# Side-chain replacements in a minibinder against a TRAM domain-containing protein

Our target is a TRAM domain-containing protein from Halobacteria.

Target sequence: MTLTRSDVERGDRVVVSFADDDEEEYAGEVTGLAEHRIRIEPDASVVTRIRVGVDDAGQPAGARVETHHRELTREVADLEFEG

Starting binder: SMSREEVIKLIKKLLKKFQKAIKKLEKVAKKLKGKNKKFAEAILKSAKEFVKSYKEWIKDPKVSLSFLTAAANVLKVDIESVEEDIEEFKKKAQ

This is the structural model for those sequences.
């Protein structure tokens, strides 16, 4: 079951996966929280920041995924605690 | 749970808010100098490109409802990010 906005706190370790690629996921630390946003600093060097957007019920739906070269809009499949 | 029409209406409403935030950032950027001004201008360029993308996505019938729903939630993130940038840049302007 995917985590909601209310389930996470700054410092939590999480894993984000995406609807368009079952094998792609990123583990990272929650570094920021806002009403509709969970900001994650991923461990991977190729992705510099992930900002997960949540709906009014707090459910993750999409993410702004930043790399060194561009920013992507991606559909979130799941958000879970690492481990 | 939201229909395609409802998601599109939501995106249009959020785009009005996002474009207002972009205009506010433009005013703040005019007061900035050096590296801070260049950074704000890069953010503005990226934000304006996303406005164009959102407008194209809501008109494209091949874009899925699930993607539009995700895009609406990312638009809320984009608005919050620009609003935070405005406050940060205001501190750097004076």
């Amino acid at each position: 079951m995917t985590l909601t906005r209310s389930d996470v706190e700054r410092g939590d370790r999480v894993v984000v996966s995406f609807a368009d690629d079952d094998e792609e996921e990123y583990a990272g630390e929650v570094t920021g929280l806002a009403e509709h946003r969970i900001r994650i600093e991923p461990d991977a060097s190729v992705v510099t920041r992930i900002r997960v957007g949540v709906d009014d019920a707090g459910q993750p739906a999409g993410a702004r995924v930043e790399t060194h070269h561009r920013e992507l809009t991606r559909e979130v499949a799941d958000l879970e605690f690492e481990g | 749970s939201m229909s395609r029409e409802e998601v599109i209406k939501l995106i249009k409403k959020l785009l009005k808010k996002f474009q207002k935030a972009i205009k506010k950032l433009e005013k703040v950027a005019k007061k900035l100098k050096g590296k801070n001004k260049k950074f704000a201008e890069a953010i503005l360029k990226s934000a304006k490109e996303f406005v164009k993308s959102y407008k194209e996505w809501i008109k494209d019938p091949k874009v899925s409802l699930s993607f539009l729903t995700a895009a609406a939630n990312v638009l809320k993130v984009d608005i919050e990010s620009v609003e935070e940038d405005i406050e940060e840049f205001k501190k750097k302007a004076q």

Every structure and every effect on binding here is a computed prediction, with nothing measured.

(1) We begin with E84A, in the binder's third helix, where Glu84 forms a salt bridge with the target's Arg37. If this replacement is made, binding is likely to be far poorer. The variant cannot be placed on the target with confidence, plausibly because alanine has no charge to offer the arginine. The starting design remains the incumbent, our best so far.

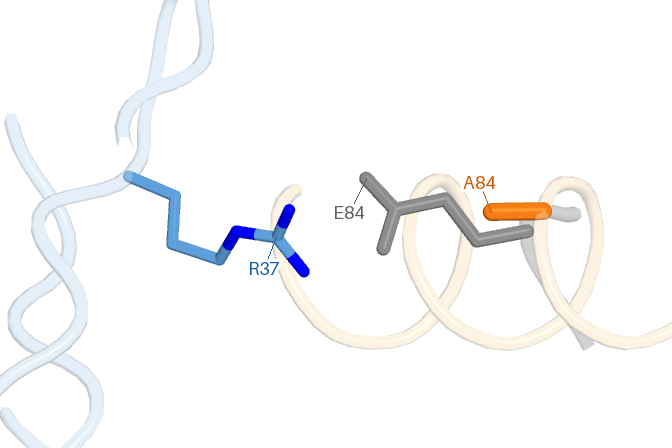
E84A beside target Arg37, with the old side chain in gray, the new one in orange and the target's residues in blue. Dashes in these pictures mark polar contacts in a single prediction; the description keeps to bonds found in a majority of the models.

(2) Next come V74Q and D78E. The binder's Val74 rests against target Gly62, Ala63, Arg64 and Thr73, while its Asp78 makes a salt bridge to that same arginine. Swap in both and we expect a much weaker binder. No dependable arrangement emerges. Glutamine may be too long and polar for the valine's seat, or glutamate may overreach its partner.

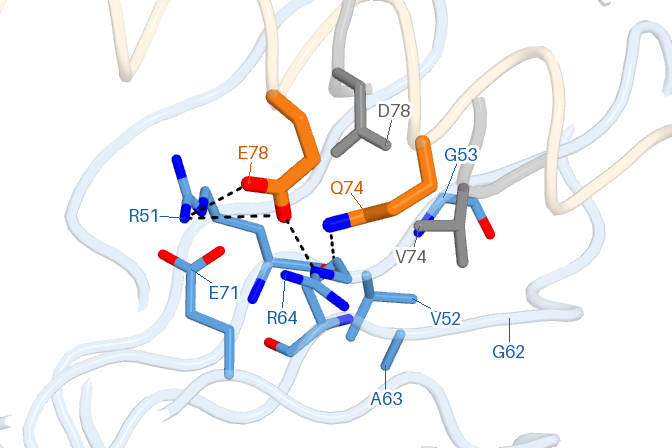
V74Q and D78E, with target residues including Gly62, Ala63 and Arg64.

(3) Now take Y54D with A70V. Tyr54, in the binder's second helix, hydrogen-bonds to target Arg64, and binder Ala70 lies against target Glu75. Introduced into the incumbent, the pair produces a large predicted loss in binding. The complex is too uncertain to inspect, but aspartate may fall short of the arginine, and valine may crowd the glutamate.

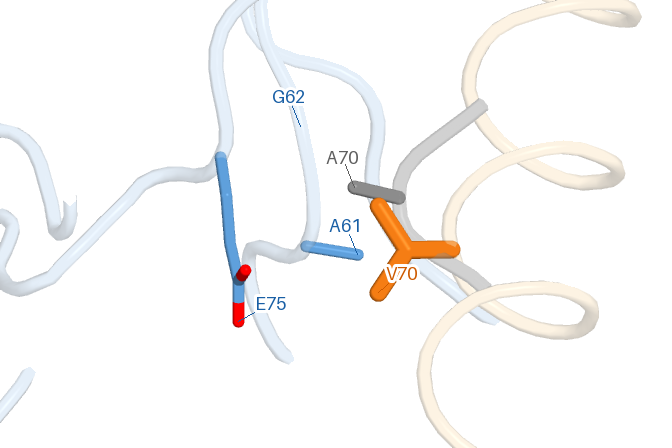
A70V near target Ala61, Gly62 and Glu75.

(4) A70G and V77S alter the binder's Ala70, against target Glu75, and its Val77, against target Arg37 and Arg51. If both are made, binding is likely to fall sharply. We get no trustworthy placement. Each replacement removes nonpolar surface, and glycine also tends to loosen a helix, so either could be responsible.

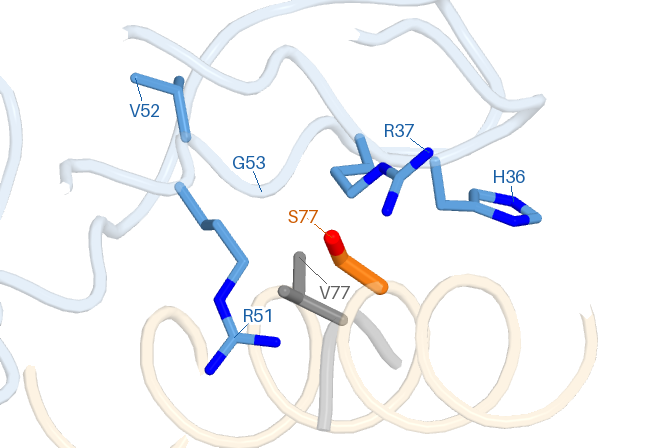
V77S among target His36, Arg37, Arg51, Val52 and Gly53.

(5) Consider F50H with E80Q. The binder's Phe50 leans on target Arg64 and Glu71. Its Glu80 touches target His36 and hydrogen-bonds to both that residue's side chain and its backbone, though it sits near the like charge of target Glu35. Swap in the two and the binder ends up far weaker in the prediction. With no reliable complex to examine, this variant alone cannot tell us which replacement matters.

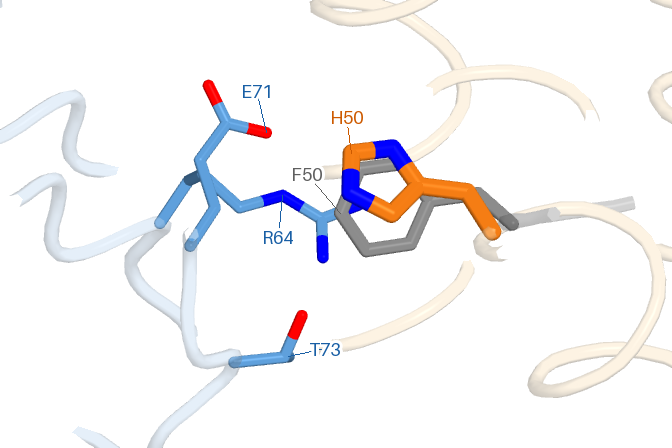
F50H with target Arg64, Glu71 and Thr73.

(6) S46G changes a serine in the binder's second helix that only grazes target Glu71. Introduced into the incumbent, it produces a steep loss in computed binding, and the binder's position becomes uncertain. So faint a contact hardly explains that. Perhaps glycine's flexibility unsettles the helix.

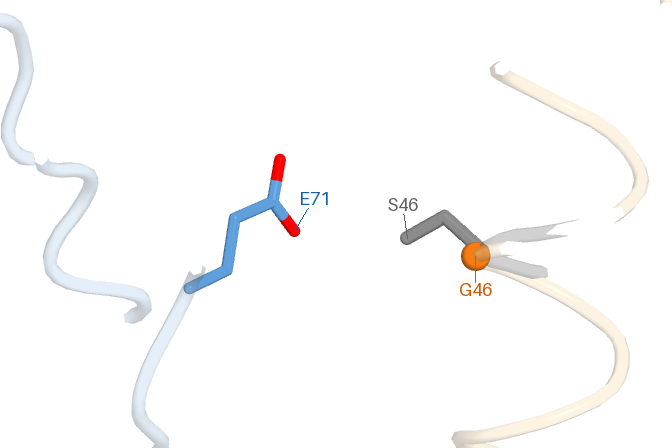
S46G next to target Glu71.

(7) We turn to S66K and E80S. The binder's Ser66 hydrogen-bonds to target Glu75, and its Glu80 to target His36. If these replacements are made, binding is likely to be much poorer. No convincing fit is found. Lysine may be too long here despite its complementary charge, or serine too short to reach the histidine.

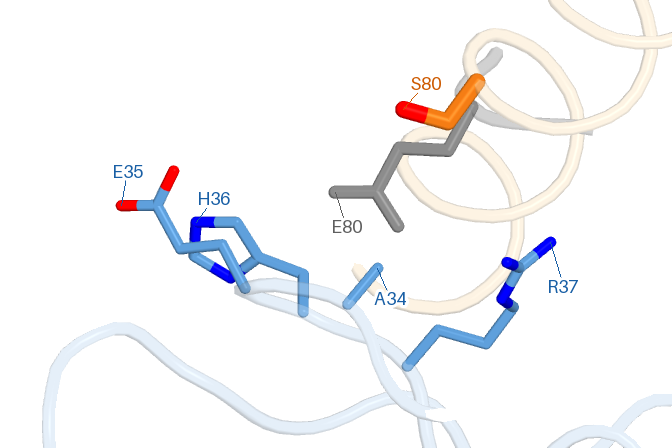
E80S alongside target Ala34, Glu35, His36 and Arg37.

(8) Here is F50H by itself, replacing the binder ring that lies against target Arg64 and Glu71. Swap it in and we have a predicted binder that is far stronger, and a new incumbent. His50 still rests on Arg64 and adds a hydrogen bond to Glu71, as does the binder's Ser46. A ring that can also hydrogen-bond seems to suit this charged patch. Variant 5 differs from this one only by E80Q, which points to that replacement as the source of its loss.

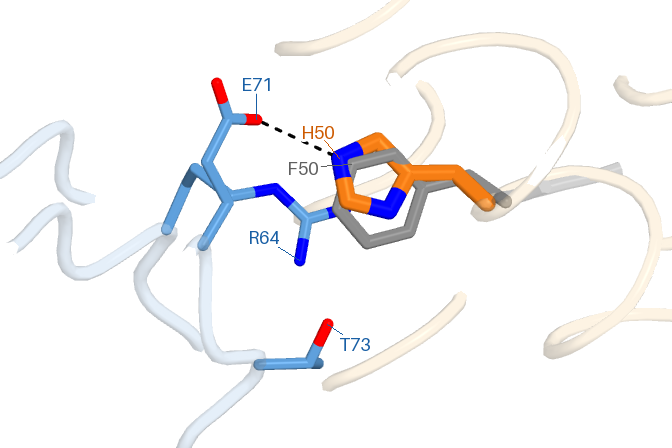
F50H facing target Arg64, Glu71 and Thr73.

(9) K76R concerns a binder lysine that touches target His36 and forms a salt bridge with target Asp56. Introduced into the incumbent, it produces a gain in modelled binding and is carried forward with F50H. Arg76 keeps both contacts. Nearby, the binder's Asn73 stops leaning on target Asp55 and gains hydrogen bonds to the backbone of target Ala61 and Gly62. The benefit may come from arginine's broader charged group, or from that adjustment next door.

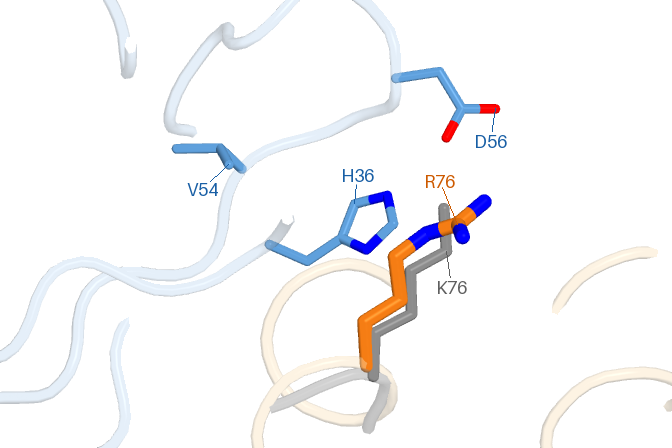
K76R with target His36, Val54 and Asp56.

(10) With S66W we return to the binder serine that hydrogen-bonds to target Glu75. If tryptophan goes in, binding is likely to be far poorer. The variant finds no clear seat on the target. Both tryptophan and the earlier lysine are much bigger than serine, which suggests that this site prefers a small polar group.

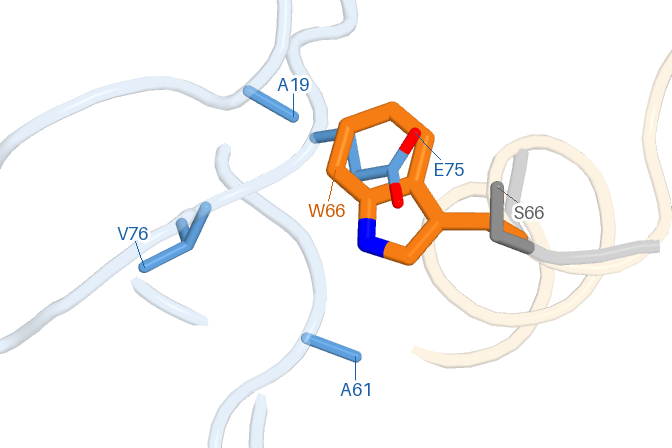
S66W laid onto the earlier design's pose, near target Ala19, Ala61, Glu75 and Val76.

(11) F67R and A70R put two arginines into the binder's third helix, where Phe67 contacts target Thr73 and Ala70 contacts target Glu75. Introduced together, they produce a heavy loss in expected binding. We cannot trust any modelled contacts here. Losing the aromatic ring may cost packing, or the alanine's space may be too tight for arginine, even with an acid close by.

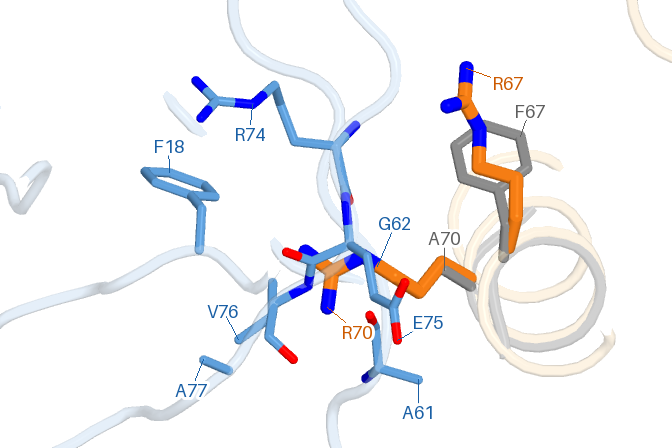
F67R and A70R superimposed on the earlier design's pose, with target residues including Phe18, Arg74 and Glu75.

(12) Now we pair F67V with E80W, changing the binder's contacts with target Thr73 and His36, respectively. Swap these in and the binder is predicted to end up much weaker, with no settled orientation. Valine may fail to fill the phenylalanine's space, while tryptophan is unlikely to reproduce the glutamate's hydrogen bonds. We cannot separate the two effects.

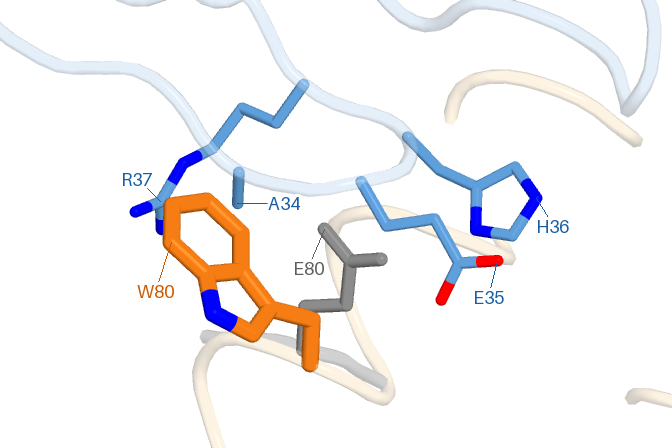
E80W overlaid on the earlier design's pose, beside target Ala34, Glu35, His36 and Arg37.

(13) Take N73R with R76Q. The binder's Asn73 lies against target Gly53, Val54 and Ala61 and bonds to the backbone of Ala61 and Gly62, while its Arg76 meets target His36 and Asp56. Introduced into the incumbent, the pair produces a large drop in predicted binding. Arg73 keeps the packing and extends it to target Asp55 but loses the backbone bonds, and Gln76 touches His36 without bridging to Asp56. Moving the positive charge one turn along the helix apparently does not make up for these losses.

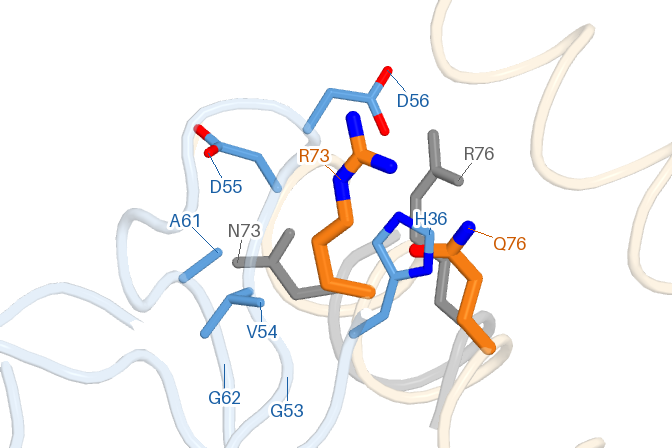
N73R and R76Q, with target residues including His36, Val54, Asp55, Asp56 and Ala61.

(14) S46F and N73L replace two polar binder residues: Ser46, bonded to target Glu71, and Asn73, bonded to the target backbone at Ala61 and Gly62. If both are made, binding is likely to be better, so this variant becomes the incumbent. Phe46 spreads over target His69, Arg70 and Glu71, and Leu73 touches target Asp55. The binder's His50 also settles against Glu71, and its Arg76 gains a hydrogen bond to the backbone of target Val54. These contacts presumably outweigh the lost bonds, though neither replacement can take the credit alone.

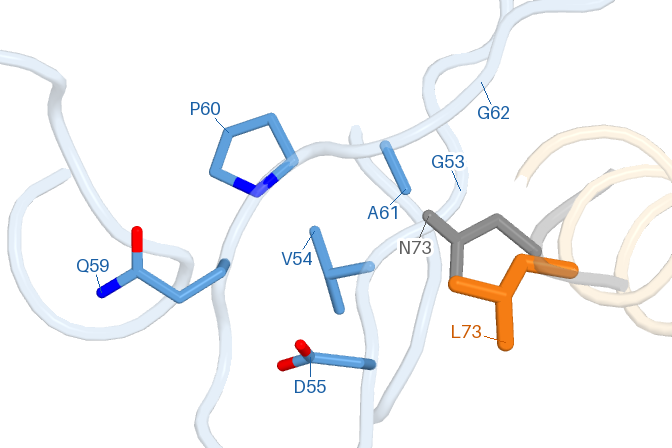
N73L near target residues including Val54, Asp55, Ala61 and Gly62.

(15) Next are L73Y and S81T. The binder's Leu73 rests on target Asp55, and its Ser81 hydrogen-bonds to target Arg51. Swap in the pair and we expect a stronger binder, so both are kept. Tyr73 covers target Val54, Asp55 and Ala61, while Thr81 presses against Arg51 in place of the hydrogen bond. Fuller surface contact is a plausible reason, at either position or both.

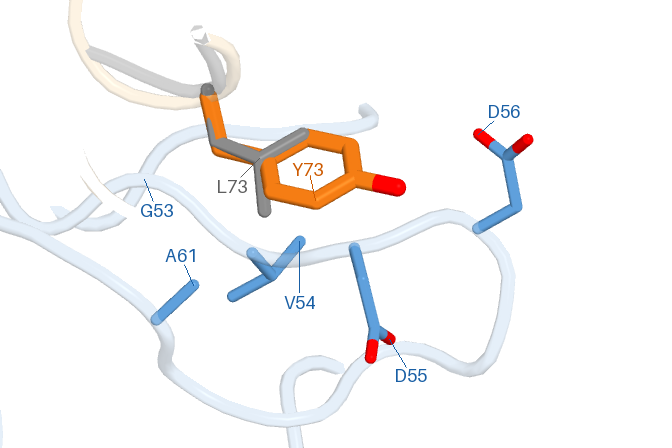
L73Y with target Gly53, Val54, Asp55, Asp56 and Ala61.

(16) R76E changes the binder arginine that touches target His36, bonds to the backbone of target Val54 and pairs with target Asp56. Introduced into the incumbent, it produces a large loss in computed binding and is set aside. Glu76 merely brushes His36, with the hydrogen bond and salt bridge gone. Together with the lysine, arginine and glutamine versions, this suggests that Asp56 needs a positive partner here.

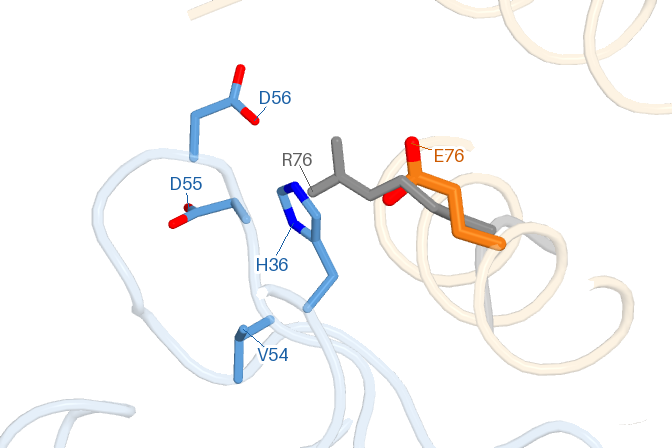
R76E beside target His36, Val54, Asp55 and Asp56.

The best design overall is variant 15, which carries S46F, F50H, N73Y, K76R and S81T. It is predicted to bind far better than the start, and its interface is modelled with confidence.

Final binder: SMSREEVIKLIKKLLKKFQKAIKKLEKVAKKLKGKNKKFAEAILKFAKEHVKSYKEWIKDPKVSLSFLTAAAYVLRVDIETVEEDIEEFKKKAQ

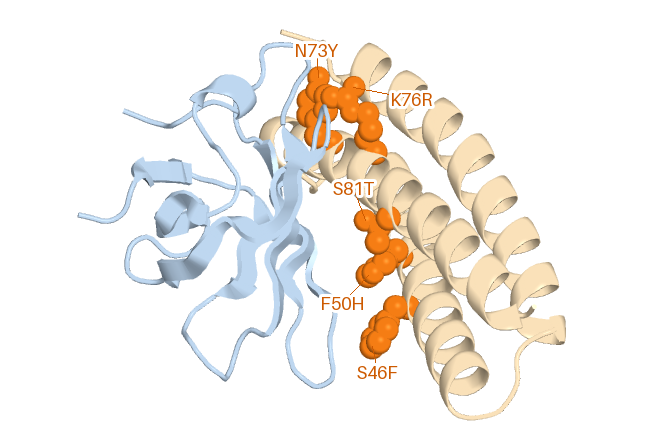
The whole final complex, with the target in pale blue, the binder in pale orange and the side chains that differ from the start as orange spheres.

So what does this target want? The predictions favor two helices laid across its strands and neighboring loops, with charges matched at particular spots. The binder's Asp78 and Glu84 answer target Arg64 and Arg37, and a positive residue at binder position 76, preferably arginine, answers target Asp56. At binder position 50 they favor histidine, whose ring both touches and hydrogen-bonds to target Arg64 and Glu71 in the final design.

Around these, the favored binder has aromatic rings at 46 and 73 and threonine at 81, although each arrives in a paired replacement. It keeps compact nonpolar side chains at 70, 74 and 77, Trp57 and Phe67 against target Thr73, Tyr54 bonded to target Arg64, and the small Ser66 bonded to target Glu75.

In the binder, the predictions argue most directly against removing the acid at 84, reversing the charge at 76, and placing tryptophan at 66 or glycine at 46. They also favor leaving Glu80 alone: it is not among the final design's main contacts, yet every variant that replaces it is predicted to bind far worse.